# Substitutions in a nanobody against a STAS domain protein

Target, a STAS domain-containing protein from Actinomycetota (possibly a single domain of it): MGMALVHVTRIGTQVVVRLTGELGDAASAELDRAFDEVRVLASSLVAVDLQDVELVEGAGLDFIARLHACWRVKLLNAPTGLRARLASTG

Starting nanobody (VHH): EVQLVESGGGLVQAGESLRLSCAASGSISRIESAGWYRQPPGKQREGVALIIDDYLILYAESVKGRFAISKANAKNTVYLQMNSLRPEDTAVYYCKVDDENGMYWGQGTQVTVSS

Predicted structure:
Amino acid sequence: MGMALVHVTRIGTQVVVRLTGELGDAASAELDRAFDEVRVLASSLVAVDLQDVELVEGAGLDFIARLHACWRVKLLNAPTGLRARLASTG
Amino acid sequence: EVQLVESGGGLVQAGESLRLSCAASGSISRIESAGWYRQPPGKQREGVALIIDDYLILYAESVKGRFAISKANAKNTVYLQMNSLRPEDTAVYYCKVDDENGMYWGQGTQVTVSS
């Protein structure tokens, strides 16, 4: 909803998914729309930009798993704090 | 030319452990990302545990604290340690591995947990 943003852009031949804020179950509709955009635009590689991500849980985790199931996934701008937070919420 | 060999599945009792292995061979380069997915009977395939770019380690809520994903780059092998198994963990488990050249799926290994 308003606390999470998912932007899909194409830069040359590369699809970039920018995740912003708290990606959980409240963002599920936005995540589903983004996944559909990725399916239209992507061919083999999807980059996921994590610069502004605060938290990933629930539907956000499922979204990343769905991307990884269909494409190669590379991470951009992953902050050190995010990695620790994801591990602790496990 | 890349082949994934999954092993370690089988029939176990609730509360027991299993370790799944997924060994990549052939023209594989360094494993960049890997994951385990499962398809329970009558359900869609779901993500279980992922390692992405050696940064992001993700677990499904239903397995957090019980399962651990790891990889051994020297052996081009990905593991899933499954502890405290429950009947709802019954599924065909698939591994997926990415390198710089592509992505590859295993054939699946059955895990059955009886009470």

The site combined a helical face (target Leu61 to Cys70), a strand (target Arg72 to Leu75) and another helix bearing target Arg83 and Leu86. The binder's CDR2 covered the hydrophobic side chains, framework Tyr37 met target His68 and Ala69, and CDR3 lay around target Trp71 and Arg72. Binder Glu32 and Asp53 formed salt bridges with target Lys74.

Every structure and effect on binding here was computed rather than measured. Residues are numbered sequentially along each chain, without an antibody scheme. All substitutions were in the binder, and each mutant was compared with the baseline, the best design up to that point.

## p.Ser33Asn/p.Ile52Leu/p.Tyr55Val/p.Met103Tyr

The modelled interface after these substitutions was plausibly less stable. Binder Ile52 had packed against target His68, Val73 and Leu75, whereas leucine reached only Leu75. Val55 kept the tyrosine's contact with target Arg83 but lost Leu75, and the salt bridges to target Lys74 disappeared. A new hydrogen bond from Asn33 to the target Val73 backbone apparently could not compensate.

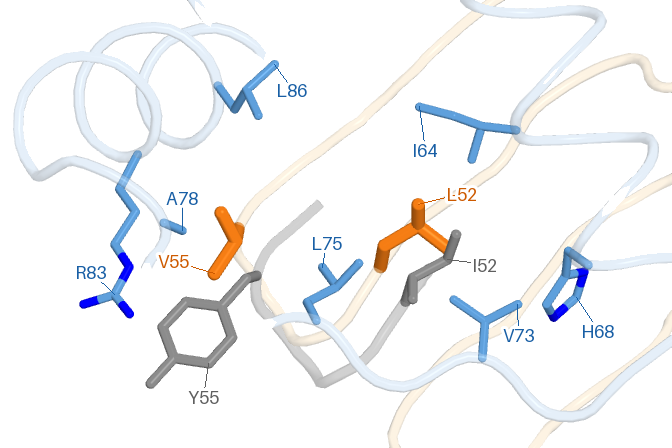
Substitutions p.Tyr55Val/p.Ile52Leu near target His68, Leu75 and Arg83, with old side chains gray, new ones orange and target residues blue. Throughout, dashed lines are the polar contacts of just the one model drawn; the text goes by what most predictions agree on, which may be fewer bonds.

## p.Leu58Phe/p.Gly102Tyr

Carrying this pair, the binder was improved in predicted binding and became the baseline. In CDR2, Leu58 had touched target Leu61 and Ile64; phenylalanine lay across Leu61, Asp62 and Ala65, where a flat ring may suit the helix surface. Neighbouring Ile57 gained a backbone hydrogen bond with target Leu86, although Glu32 lost its salt bridge to target Arg72. Tyr102, like the glycine, only grazed that arginine, making position 58 the likelier, though unproven, contributor.

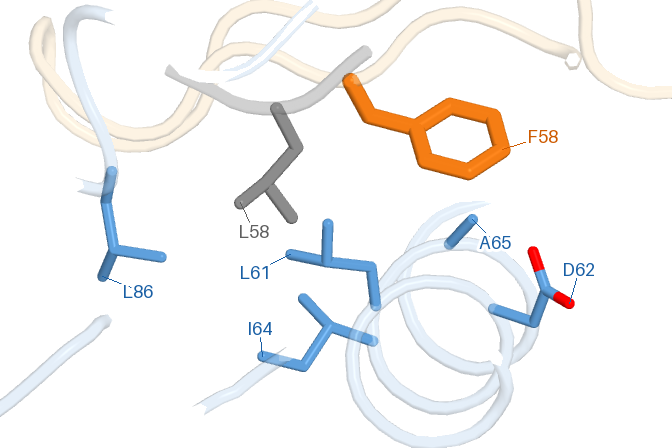
Substitution p.Leu58Phe beside target Leu61, Asp62, Ile64 and Ala65.

## p.Ala34Gln/p.Leu56Tyr

Predicted binding after these substitutions deteriorated sharply, and no reliable placement of the binder emerged. Leu56 had nestled among target Leu61, Ile64, Leu75 and Leu86, while Ala34 lay just at the edge of target His68. Either larger, more polar replacement might have crowded the interface.

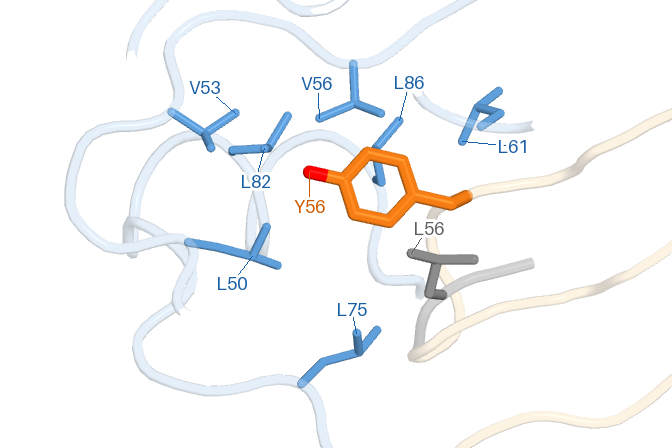
Substitution p.Leu56Tyr with target Leu61, Leu75 and Leu86.

## p.Tyr55Ile/p.Ile57Thr/p.Asn101Arg/p.Tyr102Gly

This mutant's modelled interface was plausibly as stable as before, and the baseline stood. Ile55 preserved the tyrosine's packing against target Leu75, Arg83 and Leu86 and its backbone bond to Ala87, suggesting that a ring was dispensable. Thr57 kept the backbone bond to target Leu86 and added hydrogen bonds to Ala87 and Thr89. Position 101 let go of target Arg72, but binder Glu32 and Asp99 regained it, so gains and losses may have cancelled.

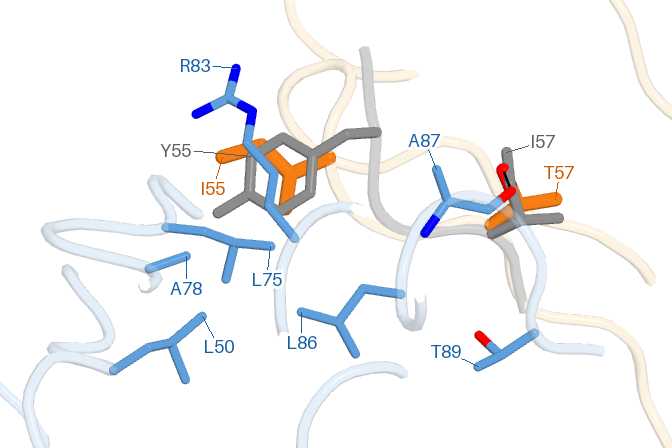
Substitutions p.Tyr55Ile/p.Ile57Thr near target Leu75, Arg83, Leu86 and Ala87.

## p.Glu32Lys/p.Leu50Ile/p.Ile52Ser/p.Tyr55Phe

With these substitutions, the binder was greatly impaired in predicted binding, and its pose shifted. Lys32 replaced an acidic partner of target Lys74 with a like charge, removing the salt bridge. Small, polar Ser52 lost target His68 and Val73, and Phe55 found no lasting contact. Both charge pairing and hydrophobic packing probably suffered.

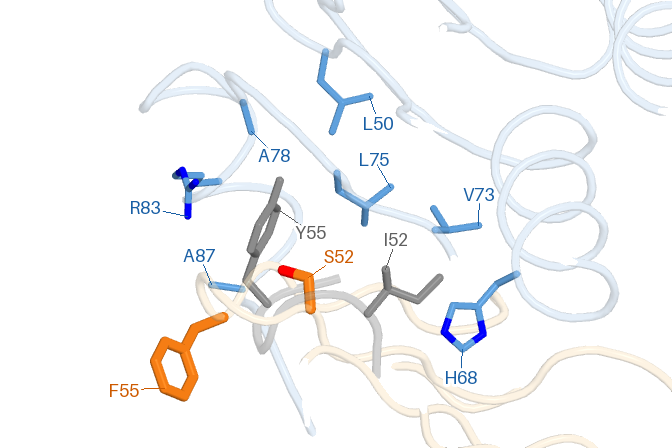
Substitutions p.Tyr55Phe/p.Ile52Ser near target His68, Val73, Leu75 and Arg83.

## p.Gly35Lys/p.Asp53Trp

Computed binding after this pair deteriorated severely, leaving no trustworthy structure of the complex. Asp53 had rested against target Lys74 and hydrogen-bonded to the Leu75 backbone, a role poorly suited to bulky, uncharged tryptophan. Gly35 had sat close to target His68, where a lysine may not have fitted.

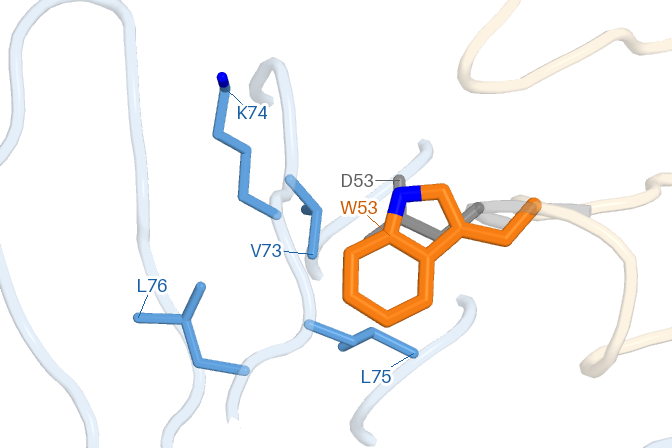
Substitution p.Asp53Trp beside target Val73, Lys74 and Leu75.

## p.Leu56Ile/p.Ile57Ala

The predicted interface after these substitutions was plausibly less stable. Ile56 left the hydrophobic cluster that leucine had occupied and touched target Thr89 instead. Ala57 lost the backbone bond to target Leu86, as did Tyr55 its bond to target Ala87. Leucine and isoleucine are equal in size but branch differently, which, together with the shorter neighbour, may have unseated this part of CDR2.

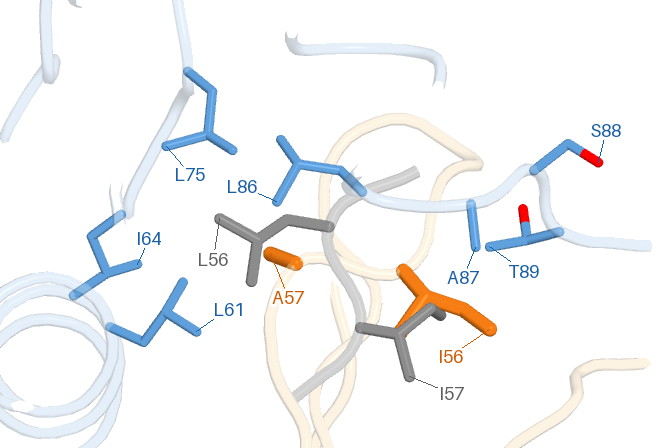
Substitutions p.Leu56Ile/p.Ile57Ala among target Leu61, Leu75, Leu86 and Thr89.

## p.Gly35Ser/p.Leu50Ile/p.Asp53Gly/p.Tyr102Gln

Carrying this set, the binder was strongly impaired in modelled binding. Gly53 gave up the aspartate's hold on target Lys74 and Leu75, while the other substituted positions kept similar contacts. Elsewhere, Glu32 lost target Lys74 and Tyr37 lost target His68, suggesting a looser fit on both strand and helix.

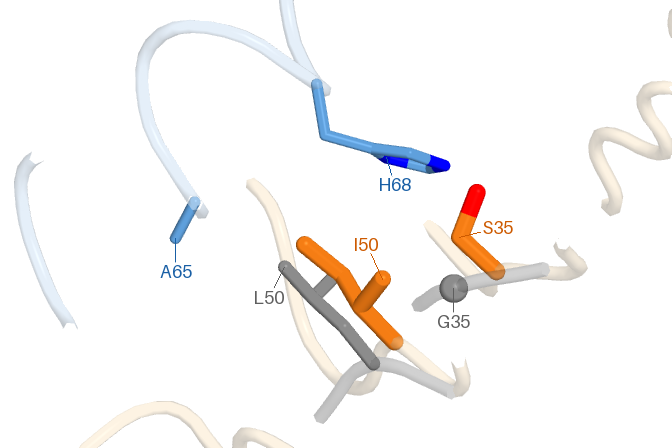
Substitutions p.Leu50Ile/p.Gly35Ser beside target Ala65 and His68.

## p.Leu50Val/p.Ile57Leu/p.Phe58Tyr/p.Asn101Leu

Predicted binding after these substitutions improved, and all four entered the baseline. Tyr58 retained the ring's packing and added a hydrogen bond to target Asp62, whose carboxylate is a natural partner for a hydroxyl. Val50 kept target His68 but released Ala65, while Leu57 and Leu101 preserved the backbone bonds to target Leu86 and Arg72. Framework Trp105 also regained target Ala69. The new hydrogen bond offered an appealing explanation, but it was never tested alone.

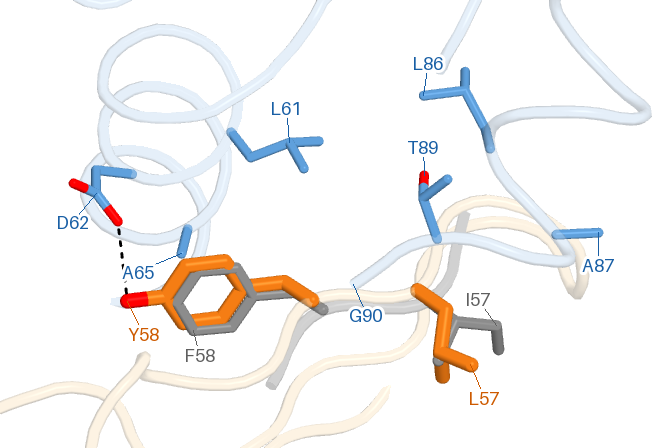
Substitutions p.Phe58Tyr/p.Ile57Leu near target Leu61, Asp62, Ala65 and Leu86.

## p.Ser33Lys/p.Ala34Met/p.Tyr55Trp/p.Tyr58Phe

The computed interface here was plausibly far less stable, with no dependable binding arrangement. Phe58 lacked the hydroxyl that had reached target Asp62. Long side chains at 33 and 34, near target His68, or a larger ring at 55 may also have caused crowding, though no contacts were available to confirm it.

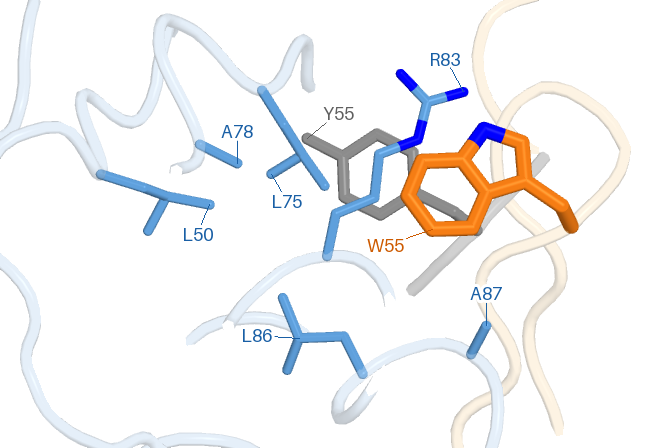
Substitution p.Tyr55Trp, laid onto the baseline's pose, near target Leu75, Arg83 and Leu86.

## p.Tyr59Trp/p.Asp98Ser

With this pair, the binder was heavily impaired in predicted binding. In CDR3, Asp98 had hydrogen-bonded to target His68 and the Val73 backbone; the shorter serine merely brushed Arg72. The salt bridges to target Lys74 vanished too. Trp59 gained packing against target Thr89 and Gly90, but this peripheral contact seemed a poor exchange for the central polar network.

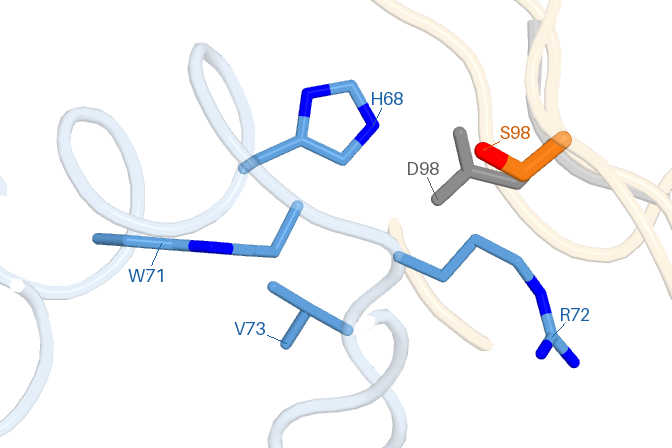
Substitution p.Asp98Ser beside target His68, Arg72 and Val73.

## p.Ser33Ala/p.Gly35Ile/p.Leu57Phe/p.Tyr58Phe

Modelled binding after these substitutions deteriorated greatly, and the binder could not be placed with confidence. Ile35 put a branched side chain where glycine had approached target His68, and Phe58 again removed the hydroxyl partner of target Asp62. Leu57 had bonded to target Leu86 through its backbone, so the effect of a ring there was unclear.

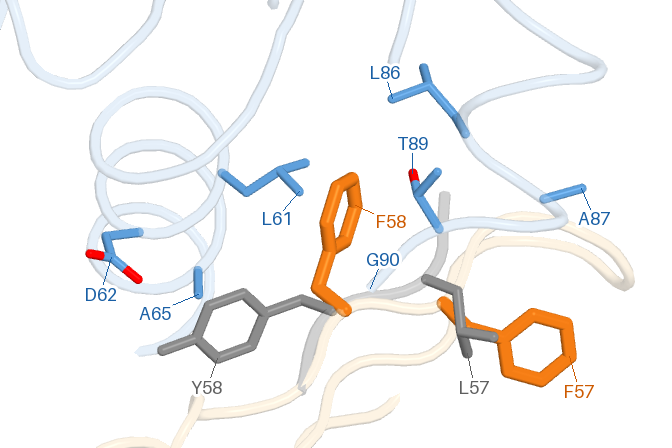
Substitutions p.Tyr58Phe/p.Leu57Phe, overlaid on the baseline's pose, near target Leu61, Asp62 and Leu86.

## p.Ile52Leu/p.Asp98Asn

The predicted interface after this pair was plausibly much less stable. Leu52 kept the isoleucine's contacts and added target Ile64. Asn98 still packed against target Arg72 but lost the hydrogen bonds to His68 and Val73, and the salt bridges to target Lys74 broke. Asparagine resembles aspartate in shape, so the missing charge or altered hydrogen bonding may have mattered.

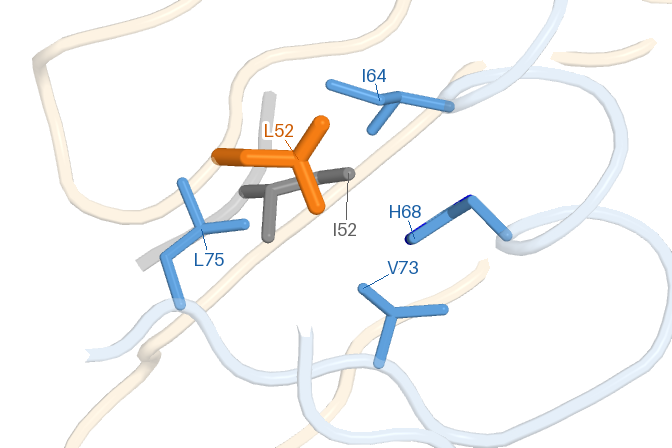
Substitution p.Ile52Leu among target Ile64, His68, Val73 and Leu75.

## p.Tyr55Val/p.Leu57Ile/p.Tyr58Leu/p.Tyr102Gly

Carrying these substitutions, the binder was severely impaired in computed binding. Val55 lost target Ala78, Leu86 and the backbone bond to Ala87, and the backbone of residue 57 switched from target Leu86 to Gly90. Leu58 stayed on the helix but lost target Asp62. The smaller side chains may have let CDR2 slip out of alignment.

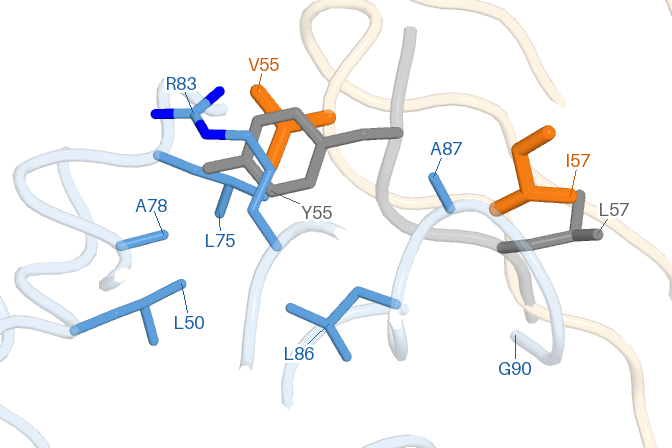
Substitutions p.Tyr55Val/p.Leu57Ile near target Leu75, Arg83, Leu86 and Gly90.

## p.Ala34Gly/p.Ile52Ala/p.Tyr55His/p.Leu57Pro

Predicted binding after this set deteriorated steeply, and no convincing pose was found. Ala52 and His55 offered less hydrophobic surface where isoleucine and tyrosine had covered target Leu75. Proline restricts the backbone and lacks an amide hydrogen, so Pro57 may also have disrupted the pairing with target Leu86.

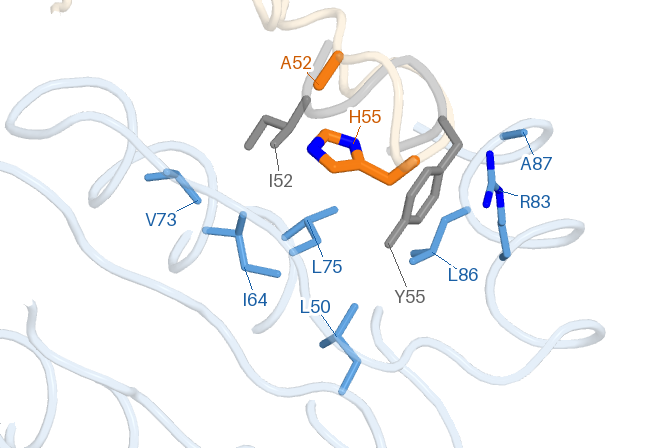
Substitutions p.Tyr55His/p.Ile52Ala, laid onto the baseline's pose, near target Val73, Leu75 and Arg83.

## p.Ile52Trp/p.Asp53Gln

This mutant's modelled interface was plausibly less stable. Trp52 reached target Ile64 and Ala65 but left Val73. Neutral Gln53 lost the salt bridge to target Lys74 and the bond to the Leu75 backbone; Glu32 also released that lysine, and Leu57 its bond to target Leu86. Extra packing on the helix apparently did not replace these polar links.

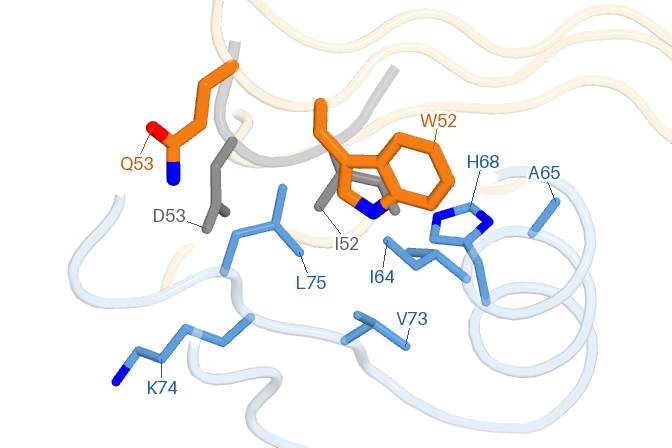
Substitutions p.Ile52Trp/p.Asp53Gln beside target Ile64, His68, Lys74 and Leu75.

## p.Gly35Arg/p.Leu56Ile/p.Tyr58Arg/p.Leu101Gly

With this set, the binder was greatly impaired in predicted binding, and its position on the target was uncertain. Long, charged arginines replaced a glycine near target His68 and a ring lying on target Leu61, Asp62 and Ala65. Either could have disturbed the fit, as could the altered branching at 56.

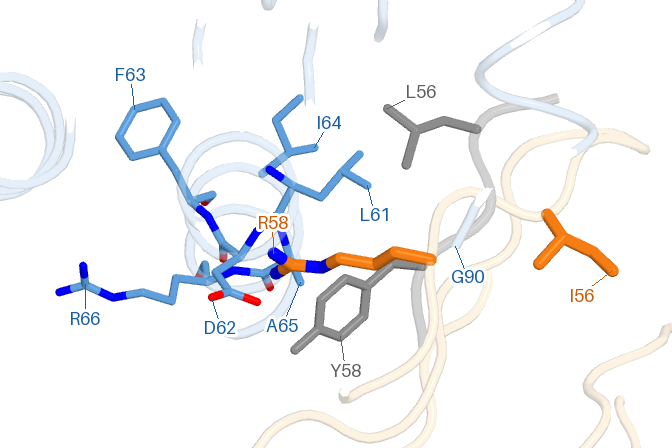
Substitutions p.Tyr58Arg/p.Leu56Ile, overlaid on the baseline's pose, near target Leu61, Asp62, Ile64 and Ala65.

## p.Val50Ile/p.Ile52Ala/p.Lys96Arg/p.Tyr102Phe

Computed binding after these substitutions deteriorated sharply. Arg96 reproduced the lysine's contacts with target His68 and Trp71, Ile50 added target Ala65, and Phe102 stayed marginal. Ala52, however, lost target His68 and Val73 and scarcely reached Leu75, while Asp98 lost its bond to that histidine. A gap at 52 was the most evident possible cause.

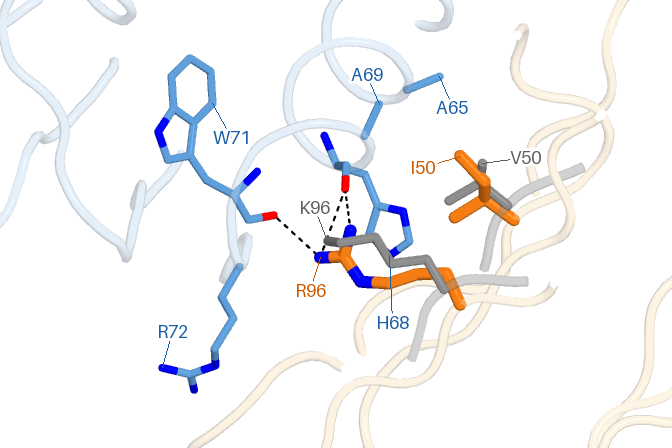
Substitutions p.Lys96Arg/p.Val50Ile beside target Ala65, His68 and Trp71.

## p.Tyr58Leu/p.Tyr102Gly

The predicted interface after this pair was plausibly less stable. Leu58 exchanged target Asp62 for Ile64, forfeiting the hydrogen bond, while residue 102 still hardly met target Arg72. Binder Leu57 and Leu101 lost their backbone bonds to the target. The same pair had fared much worse than the baseline when joined by p.Tyr55Val/p.Leu57Ile, suggesting that those substitutions added a cost of their own.

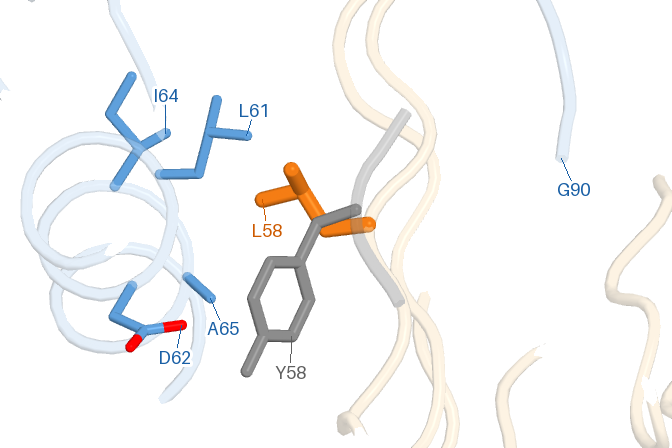
Substitution p.Tyr58Leu beside target Leu61, Asp62, Ile64 and Ala65.

## The resulting design and the target's preferences

Best design overall: EVQLVESGGGLVQAGESLRLSCAASGSISRIESAGWYRQPPGKQREGVAVIIDDYLLYYAESVKGRFAISKANAKNTVYLQMNSLRPEDTAVYYCKVDDELYMYWGQGTQVTVSS

It carried p.Leu50Val/p.Ile57Leu/p.Leu58Tyr/p.Asn101Leu/p.Gly102Tyr relative to the start. Its predicted binding was far better, and its interface was modelled with confidence.

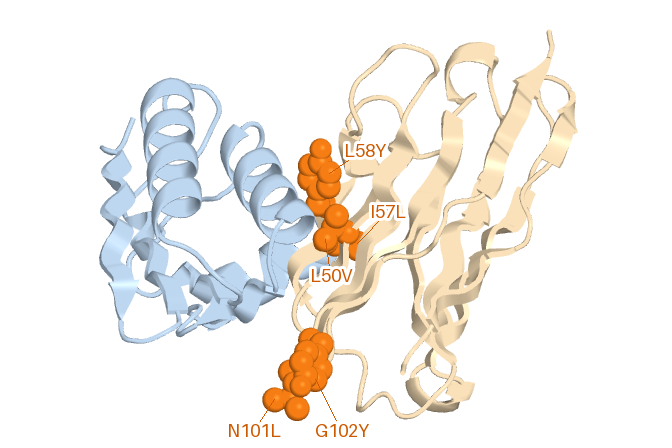
The final complex, with the target pale blue, the binder pale orange and side chains that differ from the start as orange spheres.

Because substitutions always came in groups, preferences at single positions remained inferences. In the binder's CDR2, the predictions favored an aromatic residue at 58, especially tyrosine, which could both cover the helix and bond to target Asp62. They favored Ile52 and Leu56 against the hydrophobic surface around target Leu75, and tyrosine or isoleucine at 55. Position 57 accepted isoleucine, leucine or threonine when its backbone stayed paired with target Leu86.

Around that core, the predictions favored acidic Glu32 and Asp53 facing target Lys74, and Asp98 bonded to target His68 and Val73, with binder Tyr37 and Lys96 also holding the histidine. Binder positions 50, 101 and 102 allowed some variety.

They argued against removing those acids, replacing Ala34 or Gly35, reshaping residues 52 or 56 even conservatively, and gaining extra packing at the expense of the polar contacts along the target's strand.